# Reshaping a minibinder against MsrA

Let's begin with a methionine. It sits in a surface loop of our target, peptide methionine sulfoxide reductase MsrA, with aspartates and arginines nearby. A 67-residue minibinder faces this site with two helices.

Target: MSDTFDTAIFAGGCFWCMVKPFDTLPGIEKVISGYTGGFVENPTYEQVKNHETGHTEAVKIIYDPTVISYDQLVQIYWQQTDPTDAMGQFQDRGDNYRPVIFVKNEEQRRIATASREKLAASPLFTDPIVTQIEPVKPFYEAEARHQDFYKKNPERFAKEEAQGREAFVRDHWQSTTDNA

Starting binder: QRRFPETYREVQRKDEAAVEKLLGRAQAVEEREGPAAALAFYRAARRFIRRYSRPLLEEAEREERRQ

Predicted starting complex, target first:
Amino acid sequence: MSDTFDTAIFAGGCFWCMVKPFDTLPGIEKVISGYTGGFVENPTYEQVKNHETGHTEAVKIIYDPTVISYDQLVQIYWQQTDPTDAMGQFQDRGDNYRPVIFVKNEEQRRIATASREKLAASPLFTDPIVTQIEPVKPFYEAEARHQDFYKKNPERFAKEEAQGREAFVRDHWQSTTDNA
Amino acid sequence: QRRFPETYREVQRKDEAAVEKLLGRAQAVEEREGPAAALAFYRAARRFIRRYSRPLLEEAEREERRQ
């Protein structure tokens, strides 16, 4: 029954980019782009970009935990972000793009913490892991024009994604980690 | 510094602003995870600020040599 869905909230830079691949996976009901982690209620995109709200761009993932686990979502999250960059993500600079896993309860906190420890112990990254694990705060949905951006603008998104240096470097690094 | 070209001054200003933000975030880490975690976070993130500013400084140095 669909009323058994759970939620996960991740921040990892531009929330257009953070929707994929989550929304294509079995067990994912919806991925919502929004703002969270700050102190301003009902912020606008422009307010968040001006660095005056404390918010970061994030996605809220509504998922069926009998189909995909929280730990699996966290593993996918690591593959989409630079966990060594606390001051932005890729070409997007500033606290409004900071990497954070927002946890809603002790179970999520425990899973995310253990996953970060495993990543930190791996040889994948030479710099320390700085992605923060924080308690959830109110999540504010972004304006409609920002939702499902890649579906509304598939050619523009595909061109930007294909030419996105950080995304290609991250994906290539992950696929070639045994060659490091 | 014997010279303070506009590029150096801008890099200094951006680095100073980033450090101030980082100190505030480290305080939040201290509240959540204690002072050792806050220090580790700060040290790691501060090193990344220098990596980010290094290309700008190298470009300024190349311009200086060309003059």

Every structure and outcome here is computed by modelling and comparing interfaces, not measured. Each round mutates the current lead and is judged against it. Mutated residues are the binder's; the partners they touch are the target's.

## Round 1: Arg25Ile and Ala45Gly

On helix 1, Arg25 hydrogen-bonds to the Ala86 backbone and lies against Arg98. On helix 2, Ala45 grazes Ala86 and Val130.

The pair is predicted to improve binding greatly and becomes the current lead. Ile25 rests on Met87, and binder Val29 gains contact with Gln132. Removing repulsion between arginines may help, as may a closer fit at glycine.

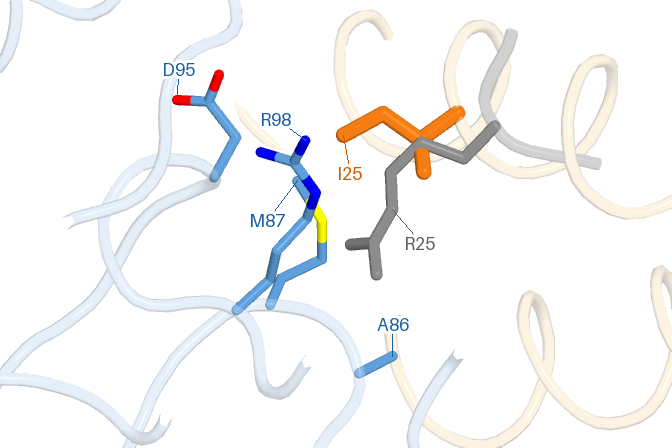
Arg25Ile, with the old side chain gray, the new one orange, and target Ala86, Met87, Asp95 and Arg98 blue. Only one of the repeated predictions is pictured each time, with dashes for its possible hydrogen bonds; the description keeps to bonds found in a majority of the models.

## Round 2: Lys21Ala and Tyr52Arg

Lys21, on helix 1, hydrogen-bonds to the His51 backbone and touches Met87 and Asp95. Tyr52, on helix 2, bonds to the Phe90 backbone and leans on Arg93.

We get a far poorer predicted binder. Both hydrogen bonds disappear, and Arg52 puts positive charge beside Arg93; either effect could contribute.

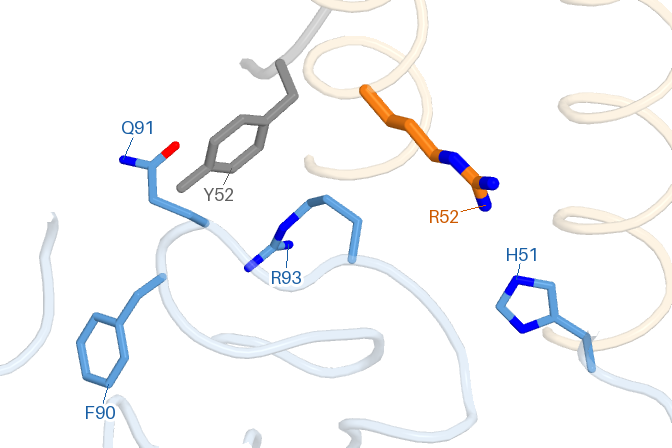
Tyr52Arg with target Phe90, Gln91 and Arg93.

## Round 3: Val29Thr and Gly45Trp

Val29, on helix 1, rests against Gln132, while Gly45 skims Ala86.

These mutations are predicted to destabilize the complex severely. No reliable arrangement emerges, perhaps because tryptophan cannot fit against the target loop.

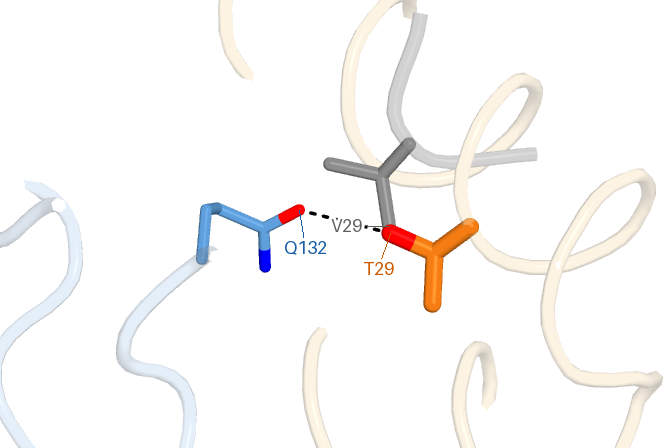
Val29Thr beside target Gln132.

## Round 4: Lys21Leu, Val29Thr and Gly45Val

Recall that Lys21 reaches His51, Met87 and Asp95, Val29 meets Gln132, and Gly45 faces Ala86.

Predicted binding is greatly impaired, and the binder's placement is uncertain. Leucine cannot supply lysine's hydrogen bond, threonine adds polarity, and valine may crowd the loop.

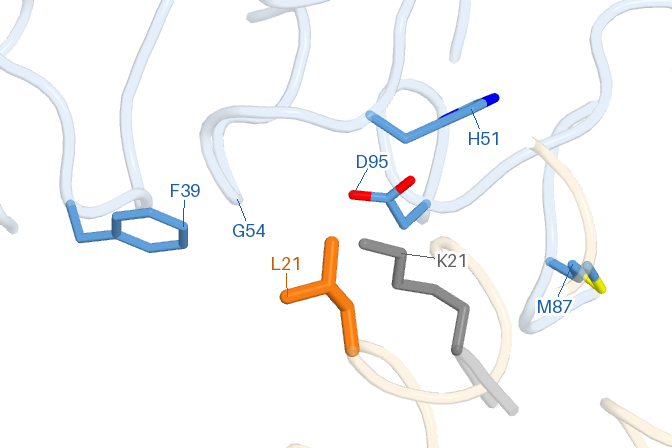
Lys21Leu among target His51, Met87 and Asp95.

## Round 5: Lys21His and Phe48Arg

Lys21 bonds to the His51 backbone; Phe48, on helix 2, lies across Asp85 and Arg93.

This is a much poorer predicted binder, with no trustworthy geometry. Histidine may lack lysine's reach, and arginine may repel Arg93.

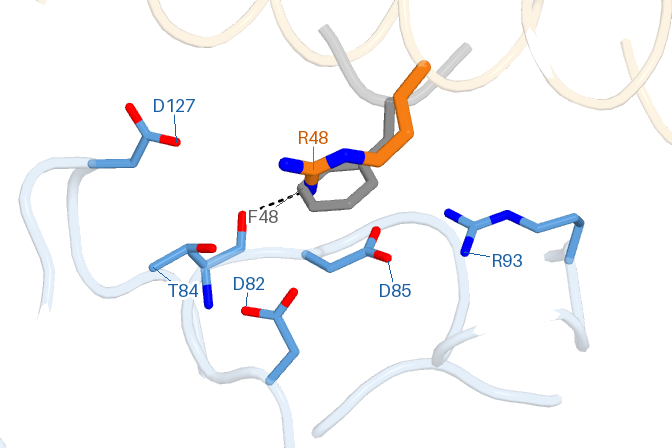
Phe48Arg near target Thr84, Asp85 and Arg93.

## Round 6: Glu33Lys and Phe48Tyr

Glu33, on helix 1, forms a salt bridge with Arg116 in a target helix. Phe48 covers Asp85 and Arg93.

Together, the mutations are predicted to impair binding sharply. We have no dependable contacts to inspect, but lysine plausibly repels Arg116, and tyrosine adds bulk.

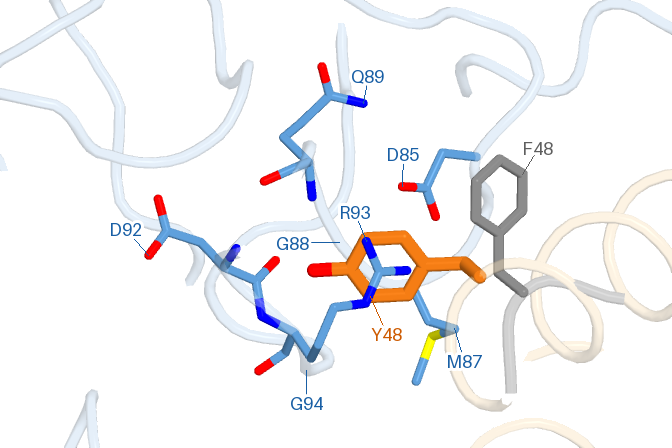
Phe48Tyr laid onto the current lead's pose, near target Asp85, Met87 and Arg93.

## Round 7: Arg47Asp and Phe48Gln

On helix 2, Arg47 makes a salt bridge with Asp127 and bonds to the Thr84 backbone. Next door, Phe48 contacts Asp85 and Arg93.

The result is a better predicted binder, and we carry both mutations forward. Asp47 has no lasting partner, but Gln48 hydrogen-bonds to the backbones of Thr84 and Ala86. Satisfying the loop's polar groups probably outweighs the lost bridge.

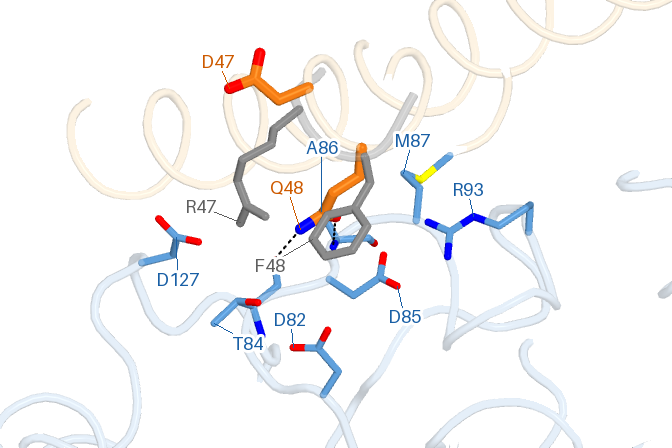
Phe48Gln and Arg47Asp with target Thr84, Asp85, Ala86 and Asp127.

## Round 8: Glu33Asp and Phe41Thr

Glu33 pairs with Arg116, while Phe41, on helix 2, sits against Ala86 and Gln132.

The modelled complex is strongly destabilized, with no settled pose. Aspartate may fall short of Arg116, and threonine probably cannot replace the ring's broad surface.

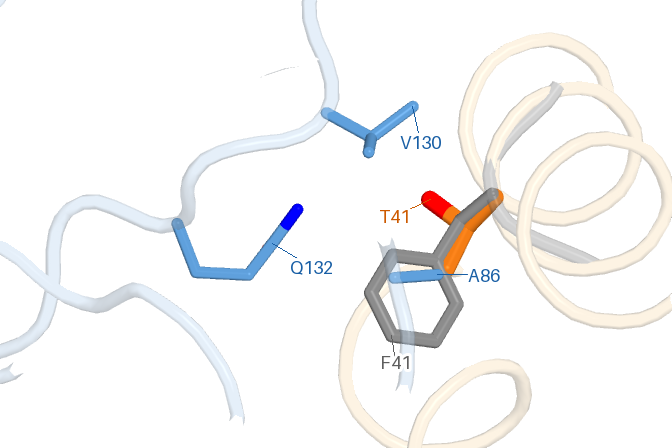
Phe41Thr overlaid on the current lead's pose, with target Ala86, Val130 and Gln132.

## Round 9: Ala40Trp and Tyr52Glu

Along helix 2, Ala40 touches Pro128, and Tyr52 now nestles against Phe90, Gln91 and Arg93.

The variant is a far poorer predicted binder and cannot be placed reliably. Tryptophan may be too large, while glutamate gives up aromatic packing.

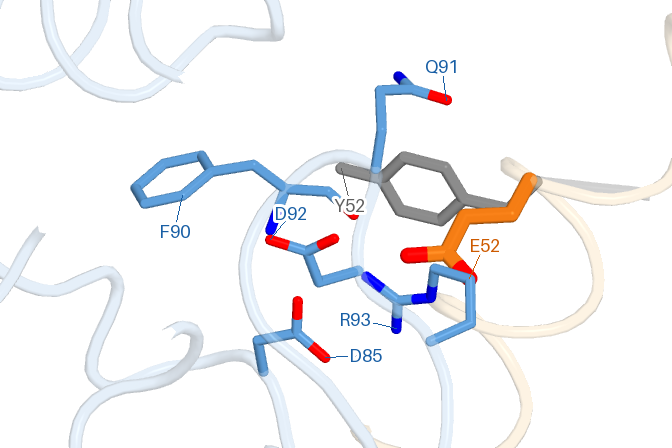
Tyr52Glu superimposed on the current lead's pose, beside target Phe90, Gln91 and Arg93.

## Round 10: Ala40Ile, Asp47Arg and Gln48Ser

Ala40 meets Pro128, Asp47 lacks a regular partner, and Gln48 bonds to the backbones of Thr84 and Ala86.

This trio is predicted to stabilize the complex and becomes the current lead. Ile40 keeps the proline contact, Arg47 restores the Asp127 bridge, and Ser48 hydrogen-bonds to Asp85 and Arg93. Target Met87 now leans on binder Ile49 rather than Ile25. Having both the bridge and a polar residue at 48 may explain the gain, though no mutation is isolated.

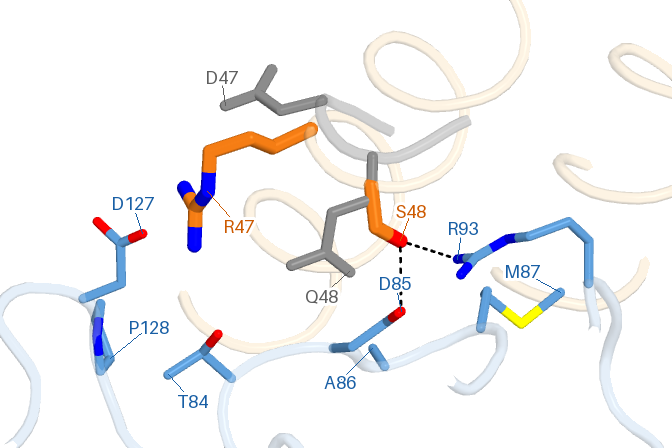
Gln48Ser and Asp47Arg with target Asp85, Arg93 and Asp127.

## Round 11: Lys21Tyr and Tyr52Ser

Lys21 engages His51 and Asp95; Tyr52 spans Phe90, Gln91 and Arg93.

The substitutions are predicted to impair binding heavily. Tyr21 preserves lysine's contacts, and Ser52 bonds to Arg93 but leaves Phe90 and Gln91. Binder Arg47 also loses its salt bridge. Those losses, or the missing positive charge near Asp95, could be responsible.

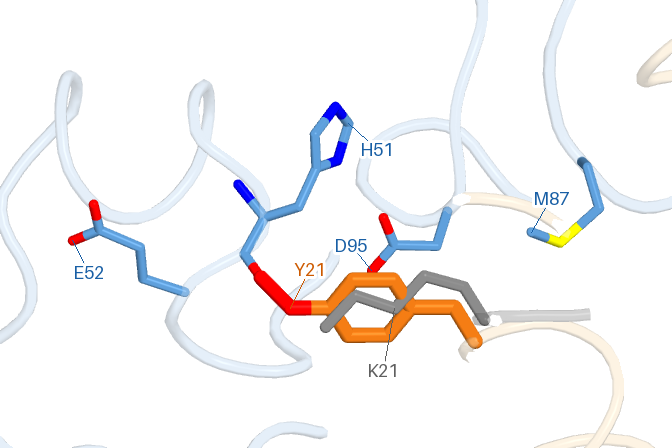
Lys21Tyr beside target His51, Met87 and Asp95.

## Round 12: Ala18Leu and Gly45Ala

Ala18, on helix 1, only brushes Met87, and Gly45 lightly touches Ala86 and Met87.

Here we have a poorer predicted binder, even though Leu18 gains contact with Met87 and Gly94. The contacts don't explain it, although crowding at 45 would fit the earlier rounds.

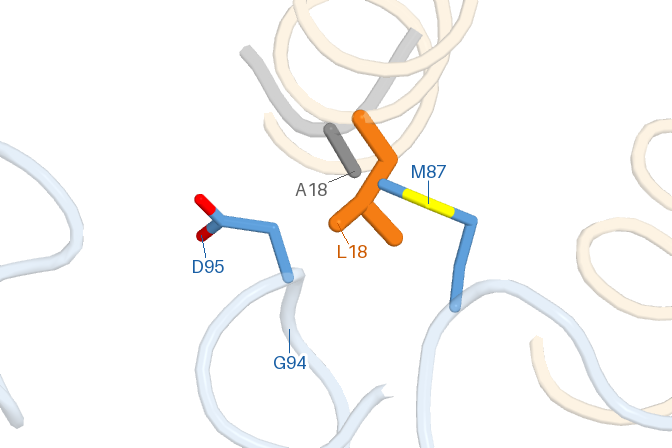
Ala18Leu with target Met87, Gly94 and Asp95.

## Round 13: Ile25Asp and Arg47Asn

Ile25 lies at the fringe of Met87, Asp95 and Arg98, while Arg47 pairs with Asp127.

The changes are predicted to destabilize the complex greatly. The binder shifts, losing hydrogen bonds to His51 and Gln132, and Asp25 ends up near the similarly negative Glu134. Asn47 hydrogen-bonds to Asp127 but offers no charge. Poorer charge matching is a plausible cause.

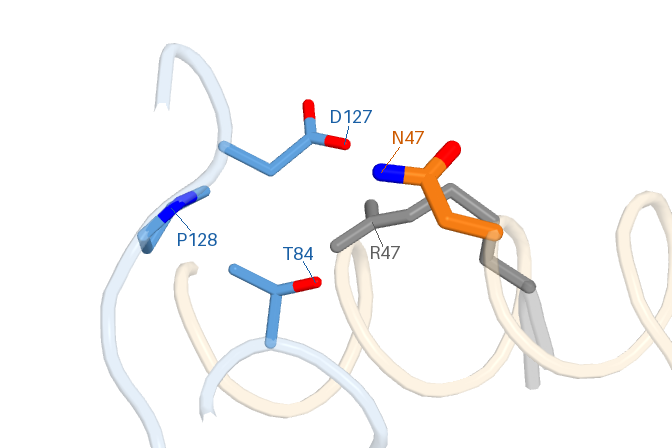
Arg47Asn near target Thr84, Asp127 and Pro128.

## Round 14: Val29Ile and Tyr52Gln

Val29 touches Gln132, and Tyr52 lies along Phe90, Gln91 and Arg93.

This combination is predicted to impair binding. Ile29 still meets Gln132, but Gln52 retains only Arg93, and binder Glu33 loses its bridge to Arg116. Either loss could matter.

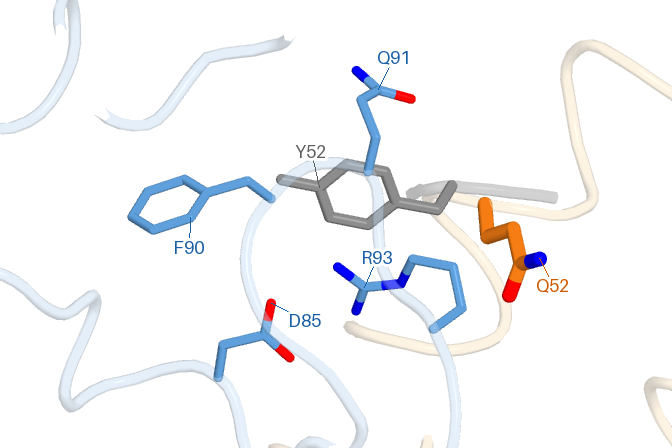
Tyr52Gln with target Phe90, Gln91 and Arg93.

## Round 15: Lys14Ile and Leu22Ala

Both sit on helix 1, where Lys14 has no consistent target partner and Leu22 rests on Met87.

The pair makes a poorer predicted binder. Ile14 remains unengaged and Ala22 still touches Met87, which trades binder Ile49 for Ile25 and Ser48. The contacts give no clear reason, though alanine offers methionine less nonpolar surface.

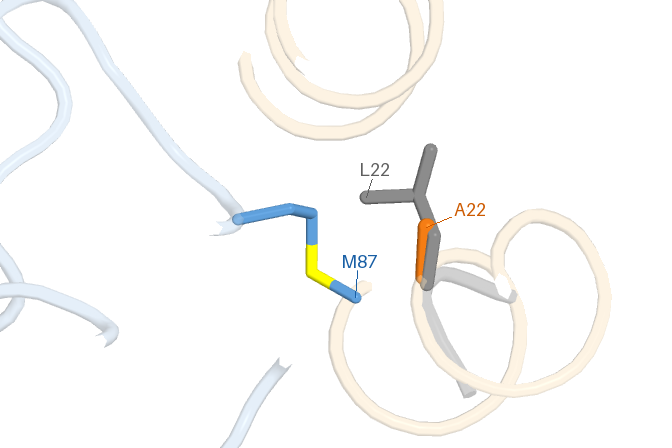
Leu22Ala beside target Met87.

## The design with Arg25Ile, Ala40Ile, Ala45Gly and Phe48Ser

Round 10 gives our best design, a far better predicted binder than the start, with a confidently modelled interface.

Final binder: QRRFPETYREVQRKDEAAVEKLLGIAQAVEEREGPAAALIFYRAGRRSIRRYSRPLLEEAEREERRQ

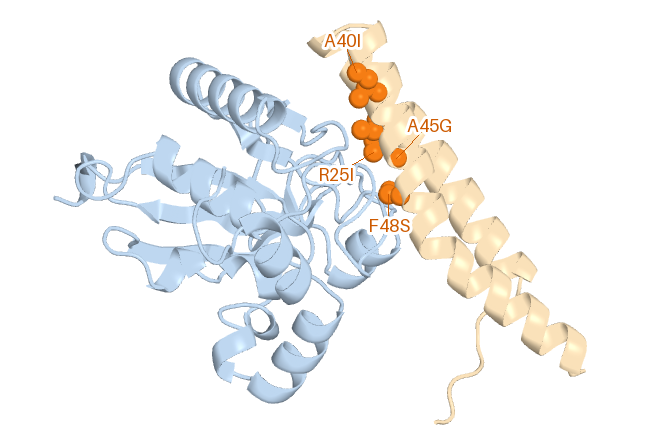
The whole complex, with the target pale blue, the binder pale orange, and side chains that differ from the start as orange spheres.

So what does MsrA want? Mutations always come in groups here, so each preference is an inference. The predictions favor complementary charges: binder Lys21 by His51 and Asp95, Glu33 opposite Arg116, and the unvaried Arg32 opposite Glu134. Arg47 suits Asp127, though that bridge can be traded away.

They also favor nonpolar contacts, with Leu22 and Ile49 on our opening methionine, Met87, Val29 and Phe41 on Gln132, and Ile40 on Pro128. Against the target loop, they prefer glycine at 45, a neutral hydrogen-bonding side chain at 48, and tyrosine's ring at 52.

The modelling argues against charge at binder position 25, positive charge at 33, added bulk at 45, and giving up Lys21 or the rings at 41 and 52.